Student: The target is a DUF192 domain-containing protein from Clostridia: MKVTNLANGKTVAEKVSVAKSFLKRAKGLLFSPPLKENRGLWIEPCNAVHTFFMSYDIDVIFLSENCEVLHIIESMKPWKISKIVPESKAVLELPAGTAKRIPINIGDRFRLLSEDEQTN

The starting nanobody, numbered sequentially along its chain, is: QVQLQESGGGLVQAGGSLRLSCAASGGISNFQLMAWFRQAPGKAREFAAGIVSIGGFTDYEDSVKGRFTISRDNAKNTMYLQMNSLKPEDTAVYYCAAVEGGDLREIRYRRGYDYWGKGTQVTVSS

In silico complex, binder last:
């Protein structure tokens, strides 16, 4: 899955894995190597995250049902738990620093492109 | 405005039991970490017990392990401390502490929490 920021036309991530099953959502990035710069993890449904047992920082993007950015945690350290974001329906986990680099701002809207829709 | 209010303190004989409650109000009630701290006369405010919203993780100061049980009712947004086999050394003001999102490595430290109650007095007589 590819994710783009409609506010600036920039690619947020080229290859985003999707976690929708209970086990995949619970696992998240646990025991995974650090995300590469063009990768991410989309977790749905989700309105809070934790970094228990992780060994690297991530950026965390909370999204409404309309893929609007509701809340951003930049460089979330291991062993933390986020606040609950009540309107969040999905979370995108990205390499630390991604939200500043693109950039990503609260109120931005993301476009999701499935792999079948990508003709790259 | 978020406010924490403790209740259930009082005077009890050694060996007795008390149950403390901490209720949150003021619109935001989704605390991920909550804890009890206590301050004995002439001492610093120190960690007693803590609880994480996810997984039921709890942590206890060594002197209260096996005697105190922290729990949480998410539907009522209320944290409890069941204190059994009370000793005169447990005499203190007990403070409720909370944070909306936080750091598990800071669960035992006052700096880990943004919201504090005014405290409830617990007095254990011999």
């Amino acid at each position: 899955m590819k994710v783009t920021n409609l506010a600036n036309g920039k690619t947020v991530a080229e290859k985003v894995s999707v976690a929708k099953s209970f086990l995949k959502r619970a696992k998240g990035l646990l025991f995974s190597p650090p995300l590469k710069e063009n990768r991410g993890l989309w977790i749905e449904p989700c309105n809070a995250v934790h970094t228990f047992f992780m060994s690297y920082d991530i950026d965390v993007i909370f999204l409404s049902e309309n893929c609007e950015v509701l809340h951003i945690i930049e460089s979330m350290k291991p062993w933390k738990i986020s606040k609950i974001v009540p309107e969040s329906k999905a979370v995108l986990e990205l390499p630390a620093g991604t939200a500043k680099r693109i950039p990503i701002n609260i109120g931005d809207r993301f476009r999701l492109l499935s792999e079948d829709e990508q003709t790259n | 405005q978020v406010q924490l209010q403790e209740s259930g303190g009082g005077l009890v004989q050694a060996g007795g039991s008390l149950r403390l409650s901490c209720a949150a109000s003021g619109g935001i009630s989704n605390f991920q970490l909550m804890a009890w701290f206590r301050q004995a006369p002439g001492k610093a405010r120190e960690f007693a017990a803590g609880i994480v919203s996810i997984g039921g993780f709890t942590d206890y100061e060594d002197s209260v392990k096996g005697r105190f049980t922290i729990s949480r009712d998410n539907a009522k947004n209320t944290m409890y401390l069941q204190m059994n086999s009370l000793k005169p050394e447990d005499t203190a003001v007990y403070y409720c502490a909370a944070v909306e999102g936080g750091d598990l490595r800071e669960i035992r430290y006052r700096r880990g929490y943004d919201y504090w109650g005014k405290g409830t007095q617990v007095t254990v007589s011999s």

Tutor: All structures and binding effects here are computed predictions, with no experimental measurements behind them.

Student: How does the Asn30Leu/Leu33Tyr/Gly101Leu design fare against the target compared with the starting one?

Tutor: It is predicted to fare far worse. Originally, Asn30 rests on target Ile84, Leu33 lies against target Ile81, and Gly101 skims target residues 81 to 83. The variant has no reliable pose. Larger side chains at 33 and 101 may crowd that loop, though no single substitution can be blamed. The starting nanobody remains the working design.

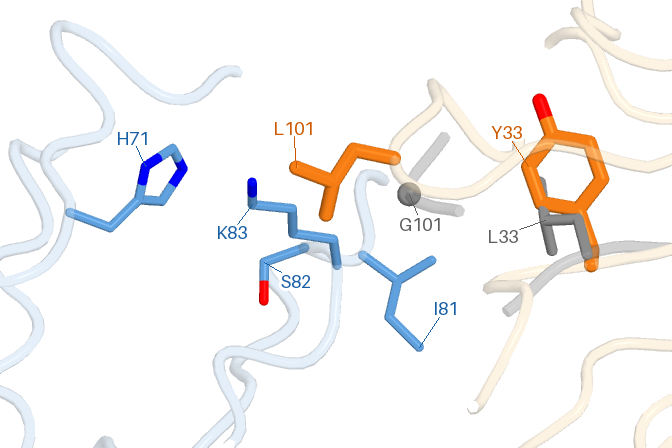
Gly101Leu and Leu33Tyr laid onto the earlier pose near target Ile81, Ser82 and Lys83, with old side chains gray, new ones orange and target residues blue. In every panel, a dashed line is a polar contact in that particular model; the text counts only contacts that most of the models share.

Student: If Gln32Asn/Leu33Ile/Phe57Tyr were made, would binding suffer?

Tutor: Yes, predicted binding suffers badly, so we keep the working design. Its Gln32, in CDR1, lies against target Ile81 and hydrogen-bonds to the backbone of target Ser82. The shorter asparagine might not reach. However, the contacts of Leu33 with target Ile81 and Phe57 with target Phe52 are also at stake, and no dependable pose emerges to separate the effects.

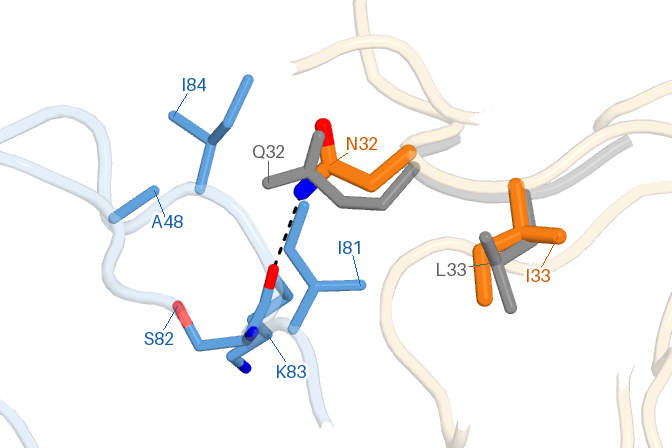
Gln32Asn and Leu33Ile near target Ala48 and Ile81 through Ile84.

Student: Would Leu33Met/Ile54Val hurt the binder's grip?

Tutor: No, it is expected to improve it, and this becomes the working design. Val54, in CDR2, sits against target His50 and Ile81 as isoleucine did, while Met33 gives up leucine's contact with Ile81. Asn30 also leaves target Ile84, and Arg105 loses its hydrogen bond to the target Pro78 backbone. The smaller valine may fit more comfortably, but these contacts don't explain the gain.

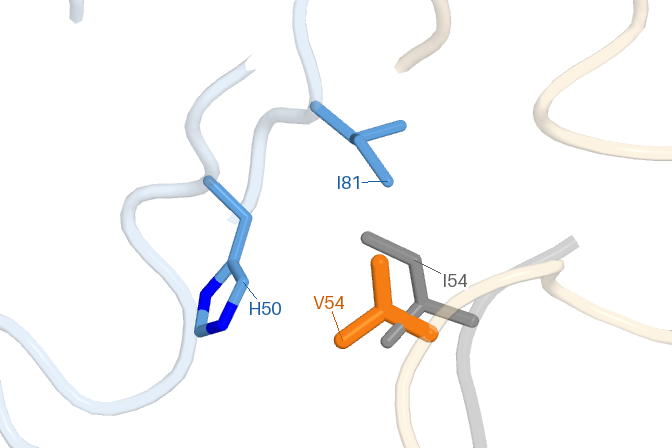
Ile54Val beside target His50 and Ile81.

Student: Is Ser29Trp/Val52Ile/Leu104Phe predicted to strengthen or weaken binding?

Tutor: It is predicted to weaken it, so none of these is kept. Ser29 grazes target Ile84, whereas Trp29 finds no lasting partner. The binder's Ile52 touches target Phe52 as valine did. In CDR3, Phe104 preserves leucine's packing against target Phe52 and Trp79, along with its backbone hydrogen bond to Trp79. Such similar contacts leave the cause unclear.

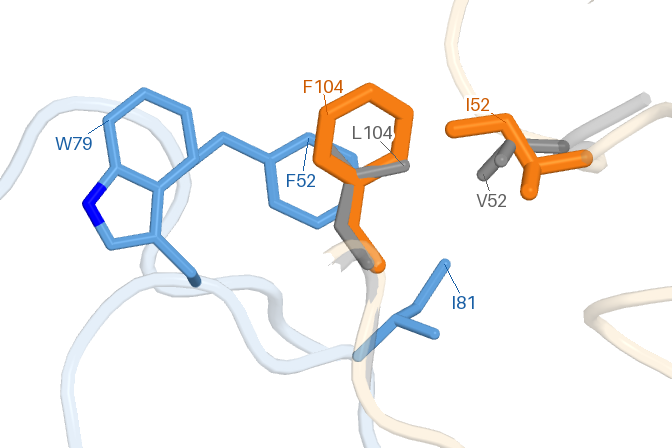
Leu104Phe and Val52Ile with target Phe52, Trp79 and Ile81.

Student: How does Leu104Phe/Ile107Arg compare with the working design?

Tutor: It fares better in the predictions, and both substitutions carry forward. Phe104 again keeps leucine's contacts, and an aromatic ring plausibly suits the target's aromatic Phe52 and Trp79. Position 107 has no stable target contact before or after. Elsewhere, Val54 takes over from the binder's Val52 against target Phe52, and Arg105 regains its bond to target Pro78. Since Phe104 also appears in the previous, weaker design, its companions evidently matter.

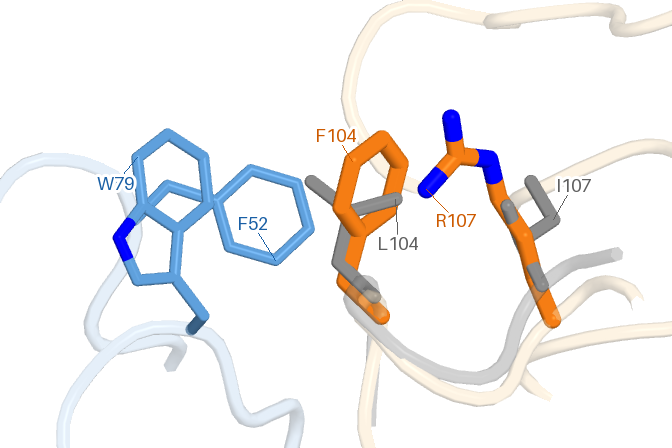
Leu104Phe and Ile107Arg, with target Phe52 and Trp79.

Student: If we made Ser29Trp/Arg111Lys, would binding suffer?

Tutor: No, computed binding holds about steady. Neither position engages the target consistently, with the old side chains or the new, and lysine preserves arginine's positive charge. The working design is unchanged.

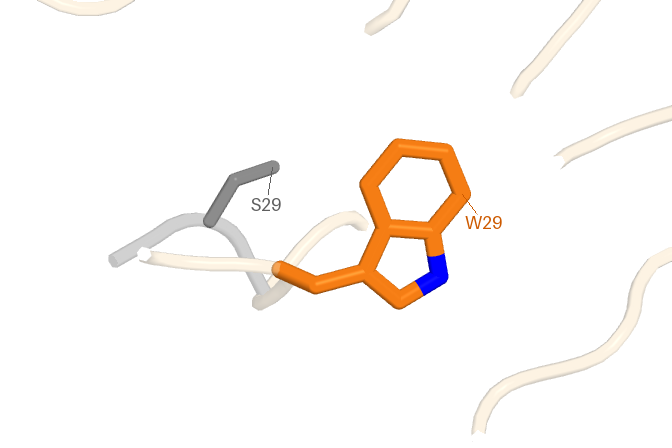
Ser29Trp, with no target residue close enough to be drawn.

Student: Would Asp103Glu/Phe104Asp hurt the grip?

Tutor: Yes, the modelled grip weakens greatly, with no convincing pose, and we discard both. Asp103 normally lies against target Lys80, and glutamate at least keeps its charge. Phe104Asp is the likelier culprit, because it would put a small, charged group that prefers water against target Phe52 and Trp79.

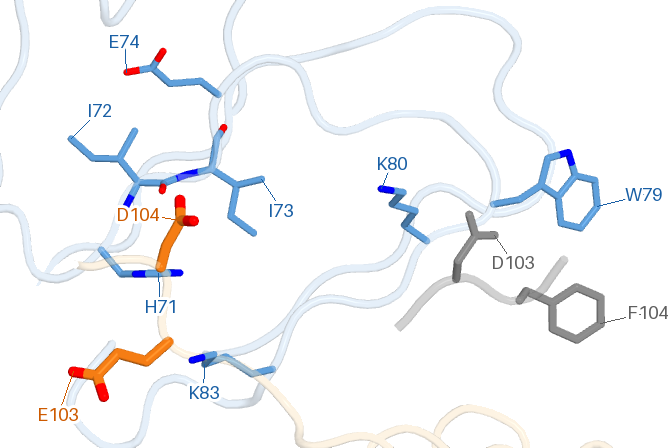
Phe104Asp and Asp103Glu laid onto the earlier pose, with target residues including Trp79, Lys80 and Lys83.

Student: Should Val54Tyr/Gly101Tyr/Gly102Trp strengthen or weaken binding?

Tutor: It is predicted to weaken it sharply, and the working design stands. Val54 nestles among target His50, Phe52 and Ile81. Gly101 skims the target loop, while Gly102 makes a backbone hydrogen bond with target Ile81. The variant cannot be placed with confidence. I infer that bulky rings leave too little room for the backbones to meet.

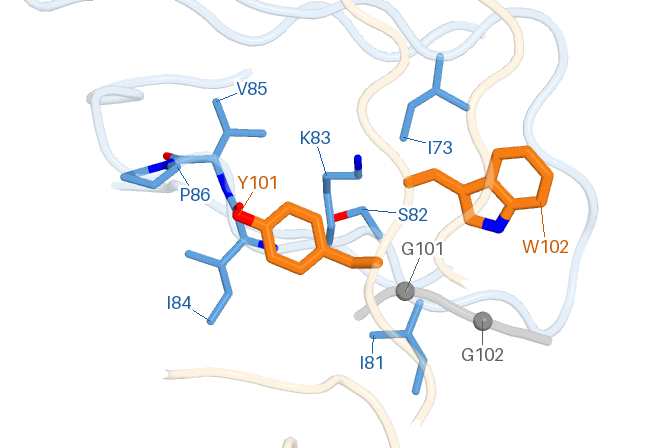
Gly102Trp and Gly101Tyr laid onto the earlier pose beside target Ile81 through Pro86.

Student: How does Asp103Gln/Phe104Glu/Arg105Val fare against the working design?

Tutor: Far worse by prediction, with no trustworthy pose, so it is dropped. It removes the negative charge beside target Lys80, puts an acid against target Phe52 and Trp79, and replaces the long arginine that lies along Trp79 and bonds to target Pro78. Any of these could matter, though both designs with an acid at 104 do poorly.

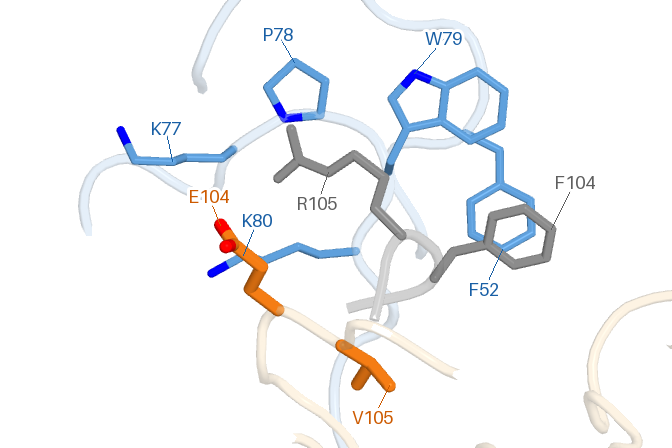
Arg105Val and Phe104Glu laid onto the earlier pose near target Phe52, Pro78, Trp79 and Lys80.

Student: If Val54Ile/Phe104Leu restored those two starting residues, would binding suffer?

Tutor: Yes, it is expected to suffer, so Val54 and Phe104 stay. Ile54 still touches target His50, Phe52 and Ile81, and Leu104 keeps the packing on target Phe52 and Trp79 and the backbone bond. With the partners unchanged, the difference may lie in how well the shapes fit at one or both positions.

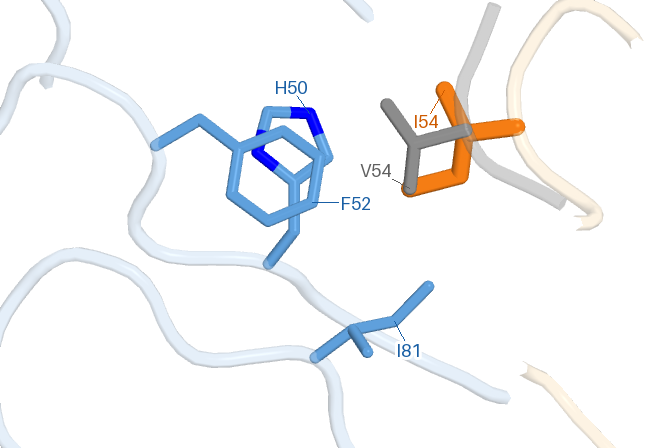
Val54Ile among target His50, Phe52 and Ile81.

Student: Would Asn30Arg/Phe57Tyr/Arg111Lys hurt the grip?

Tutor: No, predicted binding stays about level, and the working design remains. Asn30, which is back against target Ile84 in that design, becomes an arginine that only brushes it. Positions 57 and 111 have no persistent contact on either side of the change, which may be why these conservative swaps are tolerated.

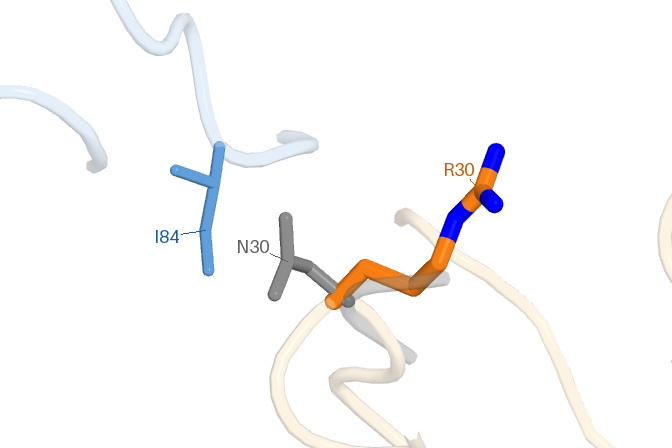
Asn30Arg beside target Ile84.

Student: Is Val54Ile/Phe104Ile/Arg107Ile predicted to strengthen or weaken binding?

Tutor: To weaken it greatly, so we leave it behind. Ile104 retains phenylalanine's partners and backbone bond, and position 107 still makes no firm contact. Ile54 keeps target His50 and Ile81 but cedes target Phe52 to the binder's Val52. Gln32 gains target Ile84, while Arg105 loses its bond to target Pro78. Isoleucine, which branches near the backbone, may cover the aromatic patch less well than a flat ring, but its effect isn't isolated.

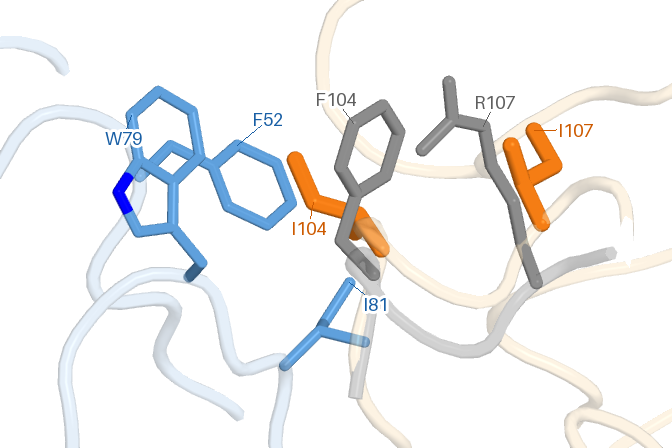
Phe104Ile and Arg107Ile, with target Phe52, Trp79 and Ile81.

Student: How does Ser29Trp/Asn30Arg/Arg111Lys compare with the working design?

Tutor: It is predicted to fare better and becomes the new working design. Where Ser29 had no stable partner, Trp29 lays its broad ring against the nonpolar target Ile84 and Pro86. Arg30 touches Ile84 more lightly than asparagine did, position 111 stays out of contact, and Arg105 loses its bond to target Pro78.

Ser29Trp/Arg111Lys alone makes little predicted difference, so Arg30 matters in this combination. Perhaps it frees Ile84 for the tryptophan, since Asn30Arg brings no gain in the earlier design with Ser29 and Tyr57.

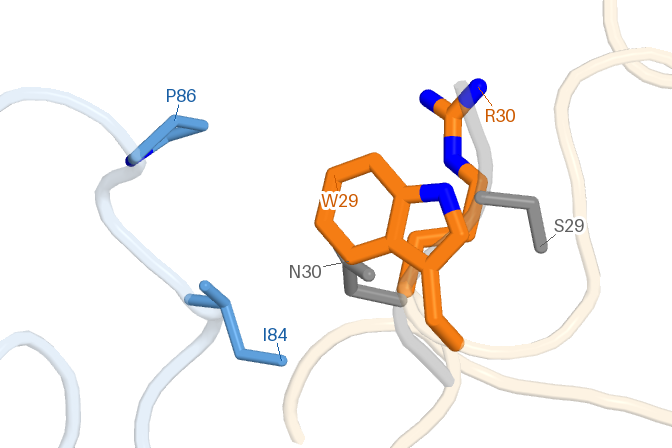
Ser29Trp and Asn30Arg beside target Ile84 and Pro86, with the old binder laid onto the new pose.

Student: If Arg30Ile/Gln32Ile/Arg105Val were made, would binding suffer?

Tutor: Yes, severely in the model, which finds no credible pose, so the working design holds. Isoleucine cannot reproduce Gln32's side-chain hydrogen bond to target Ser82, and valine lacks Arg105's reach along target Trp79. Arg30's light touch on target Ile84 is also altered, so the blame can't be divided.

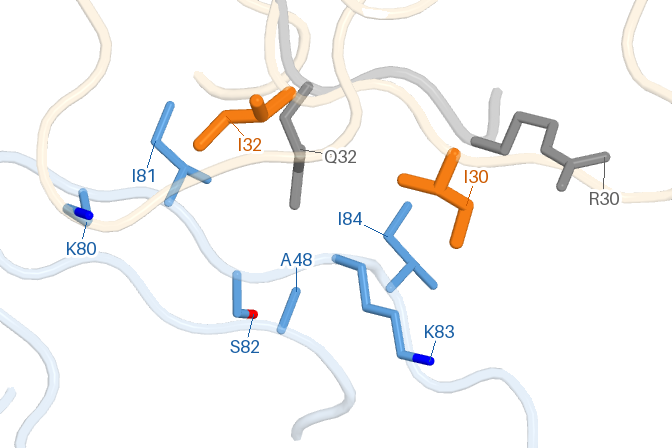
Gln32Ile and Arg30Ile laid onto the earlier pose near target Ile81, Ser82 and Ile84.

Student: Would Gly101Ser/Gly102Pro hurt the grip?

Tutor: Yes, it is predicted to weaken it, so both glycines stay. Ser101 turns a glancing contact into a hydrogen bond with the target Ile81 backbone. Pro102 keeps glycine's backbone bond to Ile81 and also presses against that residue. The added contacts don't explain the loss; CDR3 may need glycine's freedom to bend here.

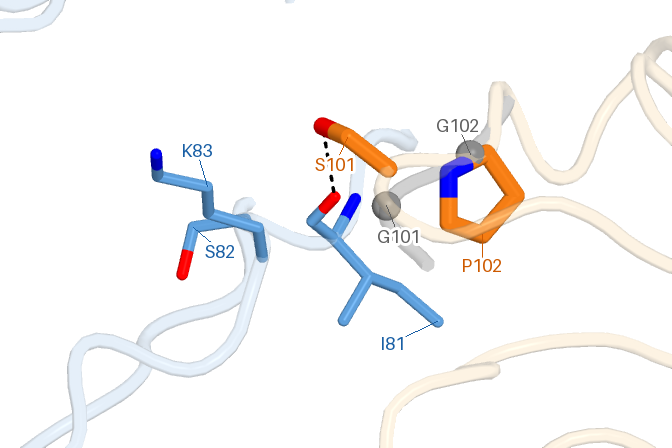
Gly102Pro and Gly101Ser beside target Ile81, Ser82 and Lys83.

Student: Which design is best overall?

Tutor: The one carrying Ser29Trp/Asn30Arg/Leu33Met/Ile54Val/Leu104Phe/Ile107Arg/Arg111Lys. It is predicted to bind far better than the start, with moderate confidence in the interface: QVQLQESGGGLVQAGGSLRLSCAASGGIWRFQMMAWFRQAPGKAREFAAGIVSVGGFTDYEDSVKGRFTISRDNAKNTMYLQMNSLKPEDTAVYYCAAVEGGDFRERRYRKGYDYWGKGTQVTVSS

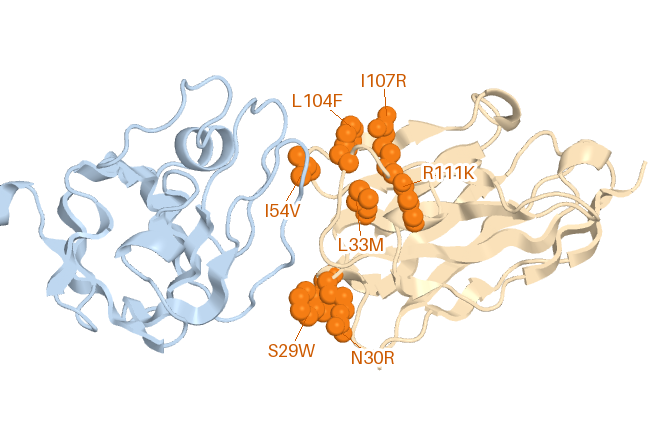
The whole final complex, with the target pale blue, the binder pale orange and side chains that differ from the start as orange spheres.

Student: What does this target want from a binder?

Tutor: The predictions favor nonpolar contact with its exposed loops, anchored by hydrogen bonds to its backbone. In CDR3, that means an aromatic Phe104 against target Phe52 and Trp79, flanked by Asp103 at target Lys80 and a long Arg105 along Trp79. The backbones of binder residues 102 and 104 pair with target Ile81 and Trp79.

In CDR2, they favor a compact Val54 among target His50, Phe52 and Ile81. In CDR1, they favor Gln32 reaching the target Ser82 backbone, and Trp29 covering target Ile84 and Pro86 when accompanied by Arg30.

They argue against acids at binder position 104, replacing the glycines at 101 and 102, extra bulk at 54, and shorter side chains at 32 or 105, although each warning comes from substitutions made in combination.